# A nanobody against a nuclear transport factor 2 family protein

We begin with a nanobody that rests all three CDR loops against its target, a nuclear transport factor 2 family protein from Actinomycetota. Every structure and binding effect here comes from computer prediction, not from a laboratory measurement.

Here is the target: MDQQTTAVDRFLDALRDATIPGCDAWASDAVLDATVPHWRFHARGADAIRATYRQWFADPGRFEELQRQPVPGGEVVRYVLAWTEDGVPHTAHHAHFLGVDGDRIVTDVVLCGGRWPAALMAEMEAADAV

And the starting nanobody: QVQLQESGGGLVQPGSSLRLSCAASGFTFDDYQMHWVRQAPGKGPEWVSIIGGYNGITNYATSVKGRFSISRDNPSKTLYLQMNSLRPEDSAVYYCARAPRGIFDREYILRYAYRGQGTQVTVSS

Backbone model:
């Protein structure tokens, strides 16, 4: 018997597949606390959270890196998600502290390290190889 | 092809108000956060404001916070900037800008975002 799909599973699948509008992973009163380069904001309620991630991840992609660590009360998730937008490959670099109650995410603290086009990733890789 | 066309600039006195418009086409406007940036003669570009596509979340440069208000009308694919209590230091060419979705890095926006030809705002006595 396969393991049941968790709220975190459904969230990550929806990010990868660009199916956020149909994703039911959040509690109705869940809160997103987003820190991104030079900006911080909150989204309150499942609809506002879907609106945020729908805007961020509208193109199907793949996880190039994915680490998940269950913790008391939730899960810590870190990933590199890759997609192509307007013909240009991009990656997003996120870590999440997810609070889970039952089968729903109730809190989502996301730390965004950046959203980088492939040319910048290649530049970073070349610099790091020295 | 992404197209952005700014309008609504002009010559006004200090303390006046102006409303800028930006007509967008060639992309799914609703999917993109949109920005205003400005550039005064002889200066580097300056990020002014952002508004989210679906979430409507806004933020502003400290120099304009409380005086400027960004808004959008997704059905008409139009971005707006309401500028109140204008000062001489607000004089610049104003550009609306679109970056790849989810880009919040202001330096990325200033360097890489699609933008139009701009609209001139001049605030002088």
């Amino acid at each position: 018997m396969d393991q049941q799909t968790t709220a975190v599973d459904r969230f990550l699948d929806a990010l990868r597949d660009a199916t956020i509008p149909g994703c039911d992973a959040w509690a109705s009163d869940a809160v997103l606390d987003a820190t991104v380069p030079h900006w911080r904001f909150h989204a309150r309620g499942a609809d506002a959270i879907r609106a945020t991630y729908r805007q961020w991840f509208a193109d199907p992609g793949r996880f190039e890196e994915l680490q998940r660590q269950p913790v008391p009360g939730g899960e810590v998730v870190r990933y590199v998600l890759a997609w192509t937008e307007d013909g240009v490959p991009h990656t997003a670099h996120h870590a999440h502290f997810l609070g889970v109650d039952g089968d729903r995410i109730v809190t989502d603290v996301v730390l965004c390290g950046g959203r980088w086009p492939a040319a910048l990733m290649a530049e970073m890789e070349a610099a790091d190889a020295v | 092809q992404v197209q952005l066309q700014e309008s609504g600039g002009g010559l006004v006195q200090p303390g006046s108000s102006l409303r800028l418009s930006c007509a967008a086409s060639g992309f799914t406007f609703d999917d993109y956060q949109m920005h205003w940036v400005r550039q005064a003669p002889g200066k580097g570009p300056e990020w002014v404001s952002i508004i989210g596509g679906y979430n409507g979340i806004t933020n502003y440069a400290t120099s304009v916070k409380g005086r400027f208000s960004i808004s959008r009308d997704n059905p008409s694919k139009t971005l707006y900037l309401q500028m109140n209590s204008l000062r001489p230091e607000d004089s610049a060419v104003y550009y609306c800008a679109r970056a790849p979705r989810g880009i919040f890095d202001r330096e990325y926006i200033l360097r890489y975002a699609y933008r139009g030809q701009g609209t001139q705002v001049t605030v002088s006595s």

Numbering runs sequentially along each chain, without an antibody scheme. CDR1 and CDR2 hydrogen-bond to Q55 on a target helix, and CDR2 also covers the strand residues W39 and F41. From CDR3, F104 lies among hydrophobic side chains, while R98 and R101 form salt bridges with the target's acidic D59, E85 and D86.

Each round mutates the best design so far, which we call the reference.

## Round 1: I57H/F104W

The binder's I57 lies against target W39 and F41, and its F104 against target V36, W39 and W56. With both replaced, predicted affinity is lower. No reliable pose emerges, so contacts cannot tell us which mutation is responsible.

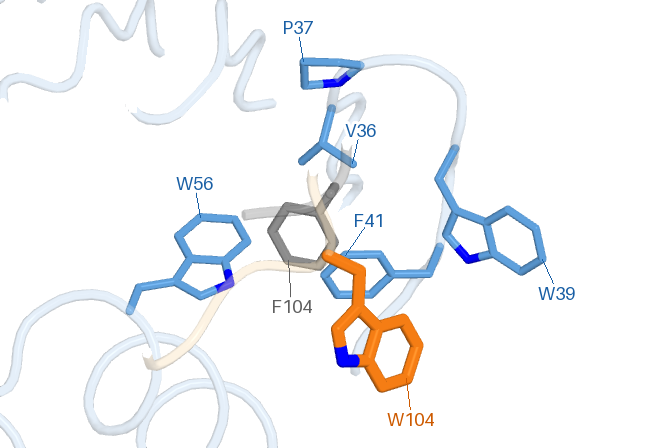
F104W beside target V36, W39 and W56, with the old side chain gray, the new one orange and target residues blue. Only one of the repeated predictions is pictured each time, with dashes for its possible hydrogen bonds; the discussion ignores those that don't recur across predictions.

## Round 2: Y32H/I103E

Y32 grazes the target's Q55, E85 and D86, while I103 leans on its R115. This pair ranks lower, and we keep the starting design. The variant's placement is too uncertain to suggest a cause.

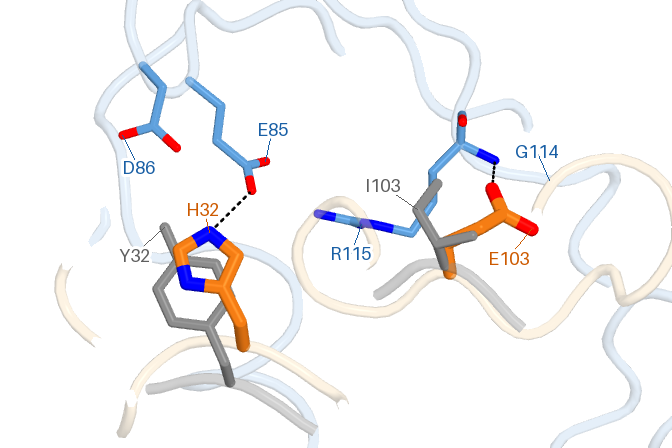
Y32H/I103E with target E85, D86 and R115.

## Round 3: P100S/I103N

Both mutations fall in CDR3, where P100 touches target H90 and I103 touches target R115. The modelled interaction gets stronger, and this becomes the reference.

S100 stays against H90, and N103 hydrogen-bonds to the R115 backbone, although binder N55 loses its bond to target T52. The new bond may help, but we cannot separate the two mutations here.

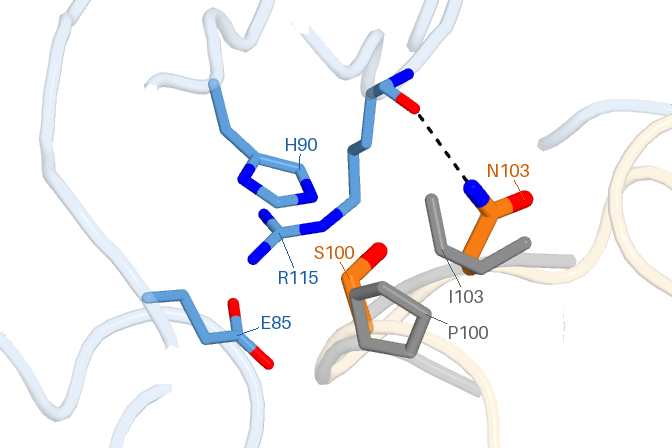
P100S/I103N with target E85, H90 and R115.

## Round 4: Y32K

In the reference, Y32 of CDR1 now hydrogen-bonds to target E85. The predicted effect of lysine is negative. You might expect a salt bridge, yet K32 only brushes target Q55 and D86, so the tyrosine's bond seems to go unreplaced.

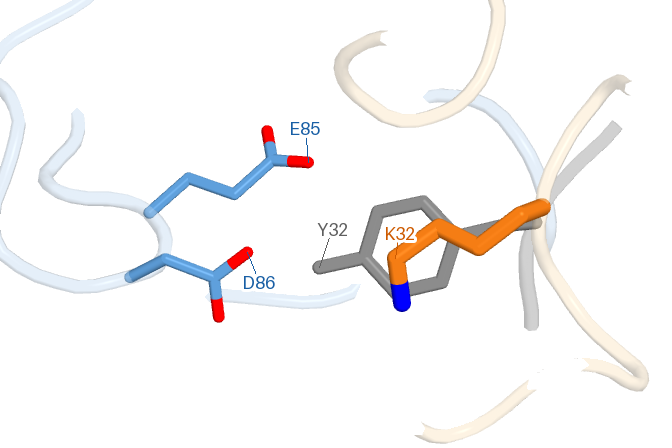
Y32K with target E85 and D86.

## Round 5: Y54F

Y54 in CDR2 lies along the target helix at R54 and Q55, its backbone bonded to Q55. Removing the hydroxyl leaves the ranking about level, and we keep tyrosine. F54 contacts target A51 instead, perhaps an even trade.

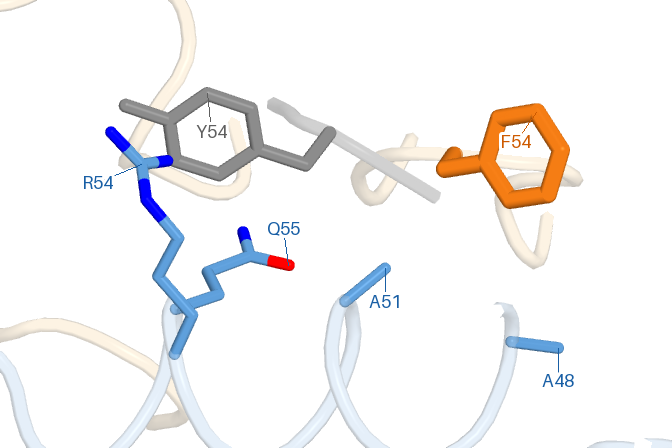
Y54F with target A51, R54 and Q55.

## Round 6: Y112T

Y112 in CDR3 only skims the target's helical L120 and E123. With threonine, predicted affinity is essentially unchanged, so the reference stands. T112 has no lasting target contact, suggesting that the ring contributes little in this design.

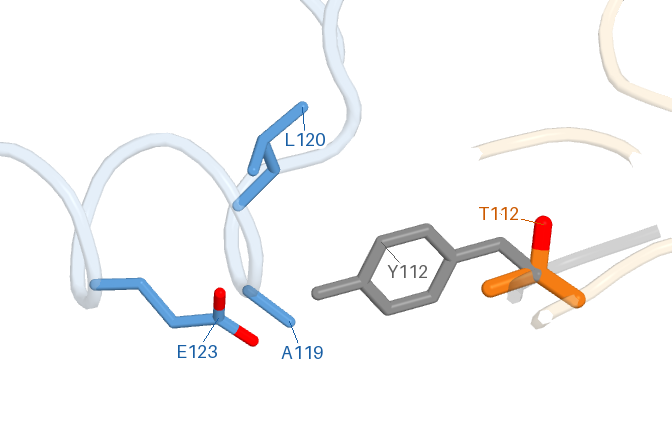
Y112T with target A119, L120 and E123.

## Round 7: N59Y/G102Q

N59 in CDR2 rests on target W39, while G102 in CDR3 lightly meets target Q55, W56 and R115. The variant ranks far lower and has no dependable pose. Glutamine might crowd a space that suits glycine, but neither mutation is tested alone.

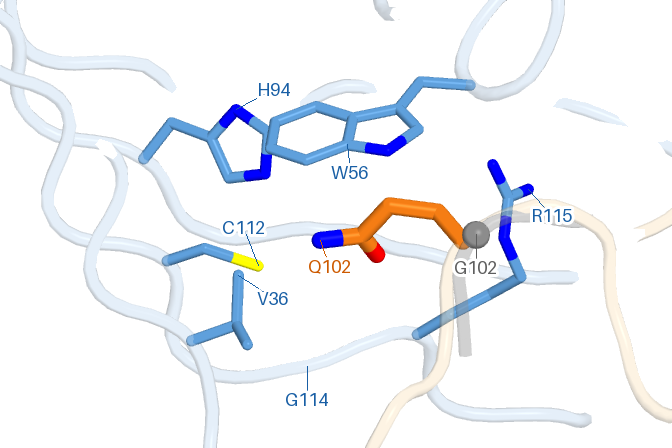
G102Q with target V36, W56 and R115.

## Round 8: Q33E

Q33 in CDR1 hydrogen-bonds to target Q55. With glutamate, predicted affinity is higher, and we carry it forward.

E33 keeps the bond and also nestles against Q55. Binder N55 touches target A51 and regains its bond to T52, while binder S100 bonds to target H90. A carboxylate may be a better acceptor for the Q55 amide, steadying the neighbouring loops.

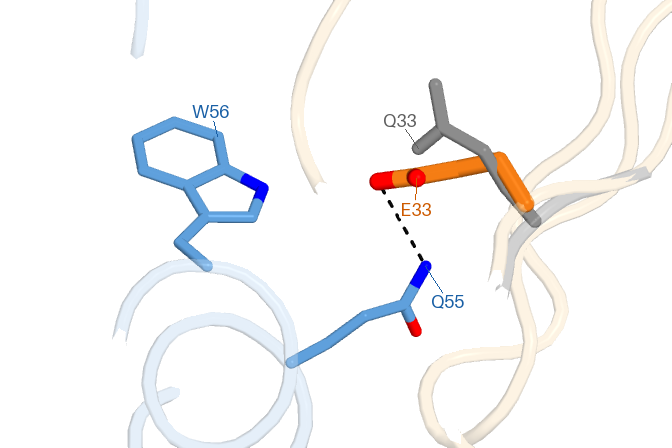
Q33E with target Q55 and W56.

## Round 9: I57Y

We return to I57, which sits against target W39 and F41. Tyrosine makes the modelled interaction weaker. Yet Y57 keeps both contacts and adds a hydrogen bond to W39, which the binder's framework W47 now touches too. The contacts do not explain this loss.

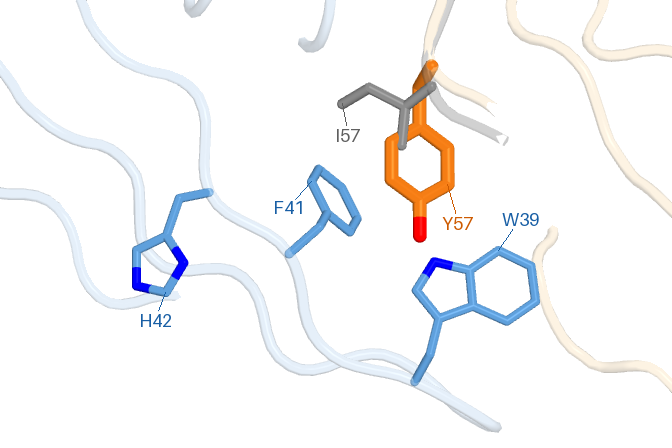
I57Y with target W39, F41 and H42.

## Round 10: D31A/G53S

D31 in CDR1 just reaches target Q55, and G53 in CDR2 bonds to it through the backbone. Together, the mutations rank lower.

Both contacts survive, and binder Y32 settles against target E85. However, binder E33 and N55 lose their hydrogen bonds to target Q55 and T52, respectively. Disturbing that network plausibly accounts for the cost.

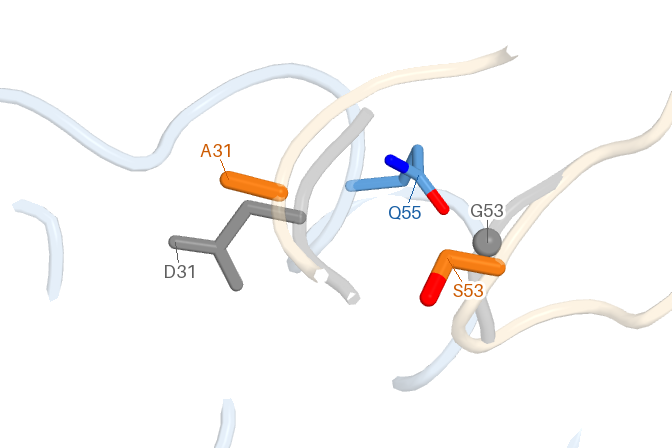
D31A/G53S with target Q55.

## Round 11: N59F

N59 offers a small polar side chain to target W39. The predicted effect of phenylalanine is neutral, so the reference stays.

F59 spans target W39 and F41. The binder's W47 and R106 gain contact with W39 as its I50 and I57 lose it, so the changes may cancel out.

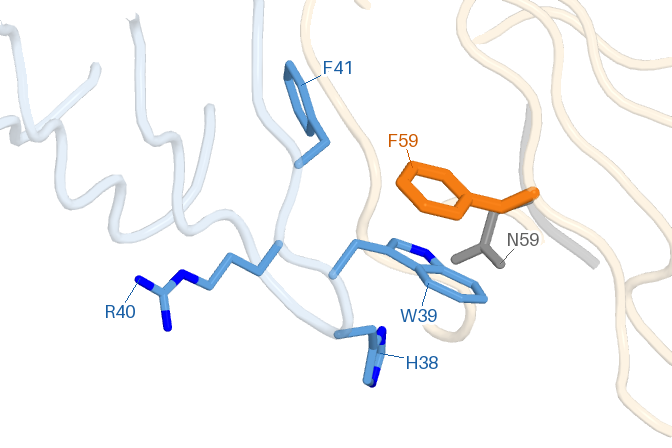
N59F with target W39 and F41.

## Round 12: F104Y

F104 sits among target V36, W39 and W56. Adding a hydroxyl makes the modelled interaction stronger, giving us a new reference.

Y104 retains those neighbours, reaches target F41 and hydrogen-bonds to W56, although binder Y112 loses a bond to target E123. Tyrosine probably suits this site because it preserves the aromatic fit while satisfying a polar group.

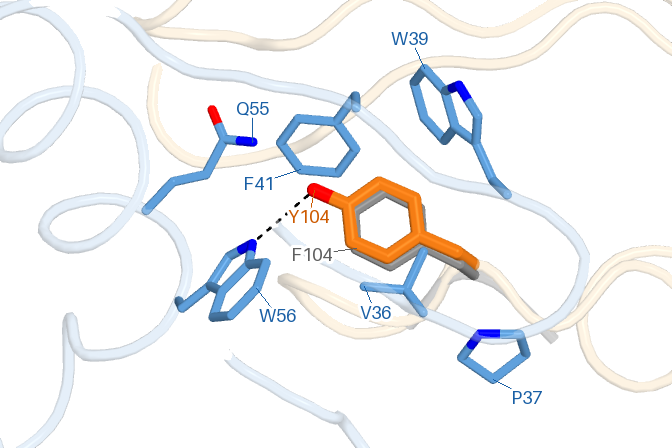
F104Y with target V36, W39, F41 and W56.

## Round 13: S100P

S100 hydrogen-bonds to target H90, and this mutation restores the starting proline. The design ranks about the same, and serine stays.

P100 touches H90 without that bond. Binder Y104 loses contact with target F41, and binder R111 its salt bridge to target E123. Serine therefore appears dispensable in this background.

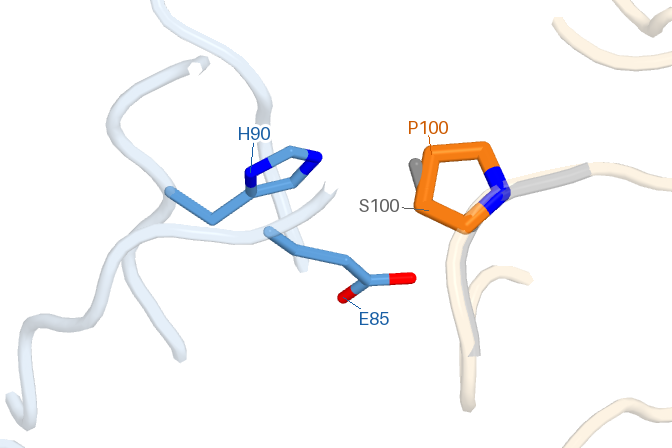
S100P with target E85 and H90.

## Round 14: N59F/Y108I

N59 contacts target W39, and Y108 in CDR3 lies against target P117. Predicted affinity is higher, and both mutations join the reference.

F59 again spans target W39 and F41, with binder W47 replacing I50 and I57 against W39. I108 meets target L120, a natural aliphatic pairing, and binder N55 adds a backbone bond to target Q55. Since N59F alone is neutral in an earlier background, the gain probably comes from Y108I or from the combination.

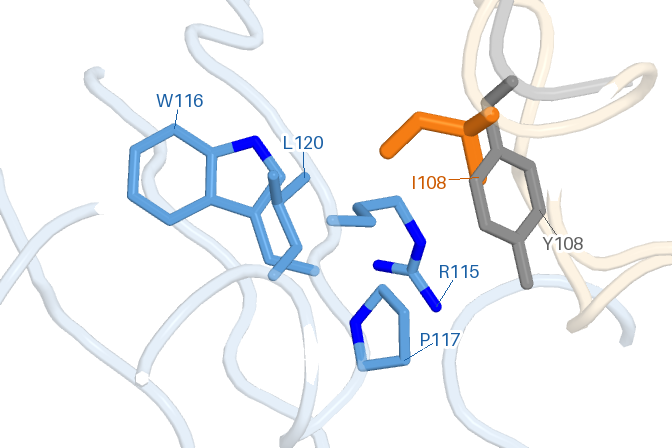
Y108I with target P117 and L120.

## Round 15: E33R

Now we reverse the charge on E33, a hydrogen-bond partner of target Q55. The predicted effect is strongly negative.

R33 touches Q55 without bonding to it. Binder Y54 loses its backbone bond to Q55, and binder N55 its close fit against target A51 and T52. The long, positive side chain seems to unsettle CDR2 along this helix.

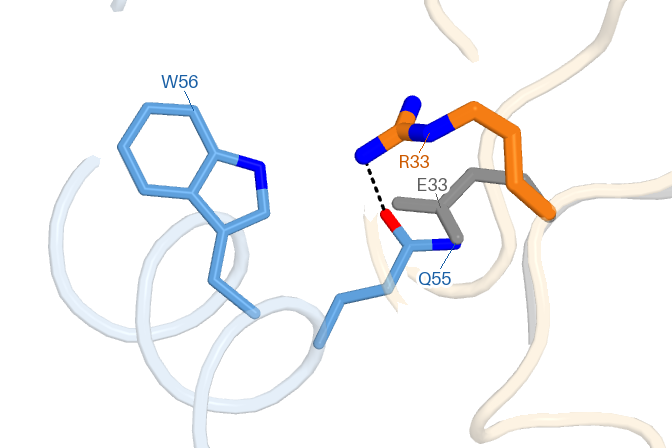
E33R with target Q55 and W56.

## Round 16: E33S/N55L

E33 bonds to target Q55, while N55 touches target A51 and bonds to T52 and, through its backbone, Q55. The modelled interaction gets much weaker.

S33 still bonds to Q55, but L55 makes only nonpolar contact with target A48 and A51. Binder Y54 lets go of Q55 and binder Y32 loses its bond to target E85, though binder D31 gains a salt bridge to target R54. The lost hydrogen bonds are a likely cause, and either mutation could contribute.

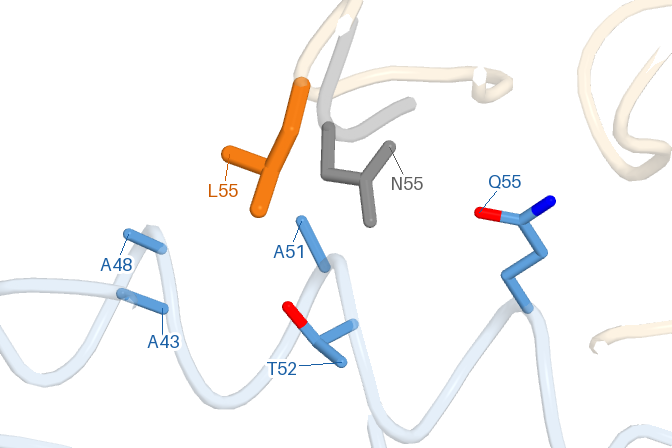
N55L with target A48, A51, T52 and Q55.

## Round 17: N103I

N103 hydrogen-bonds to the backbone of target R115. Restoring isoleucine leaves predicted affinity about the same, so we keep asparagine.

I103 leans on R115, and the backbone of binder G102 now bonds to that residue, perhaps compensating. Notice that each half of P100S/I103N can be undone singly in a later design at no clear cost.

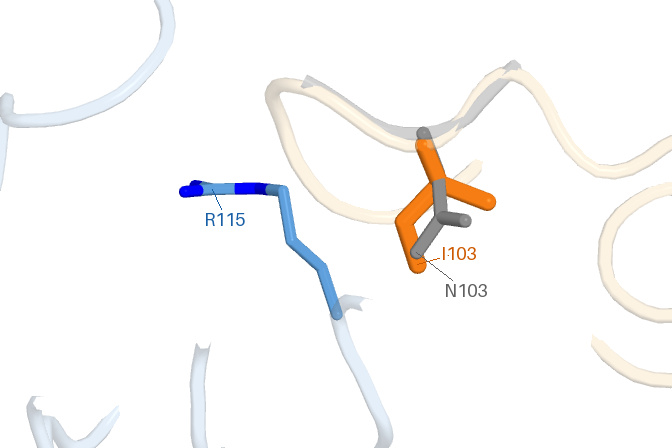
N103I with target R115.

## What this target wants from a binder

The best design is the reference from round 14: QVQLQESGGGLVQPGSSLRLSCAASGFTFDDYEMHWVRQAPGKGPEWVSIIGGYNGITFYATSVKGRFSISRDNPSKTLYLQMNSLRPEDSAVYYCARASRGNYDREIILRYAYRGQGTQVTVSS

It carries Q33E/N59F/P100S/I103N/F104Y/Y108I, ranks far higher than the start and has a confidently predicted interface.

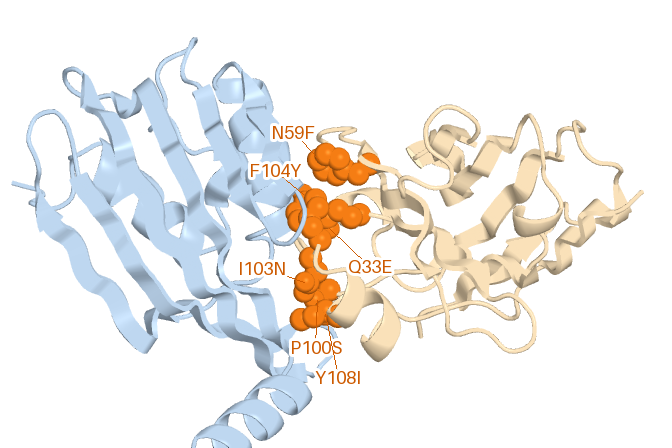
The final complex, with the target pale blue, the binder pale orange and side chains that differ from the start as orange spheres.

Along the target helix bearing T52 and Q55, the predictions favor a hydrogen-bond network, built from glutamate at binder position 33, asparagine at 55 and the backbone of 53 and 54. At the target's aromatic patch of W39, F41 and W56, they favor tyrosine at binder position 104 and isoleucine at 57, with phenylalanine accepted at 59. Alongside that phenylalanine, they prefer isoleucine at 108, facing target L120.

The target's acidic residues are met by the binder's Y32, R98 and R101, though the arginines are never varied. Binder positions 54, 100, 103 and 112 each tolerate an alternative side chain.

The predictions argue against arginine at binder position 33, lysine at 32 and tyrosine at 57. From paired mutations only, they also caution against leucine at 55, tryptophan at 104 and enlarging the glycines at 53 and 102. Above all, they favor keeping the hydrogen bonds around target Q55 intact.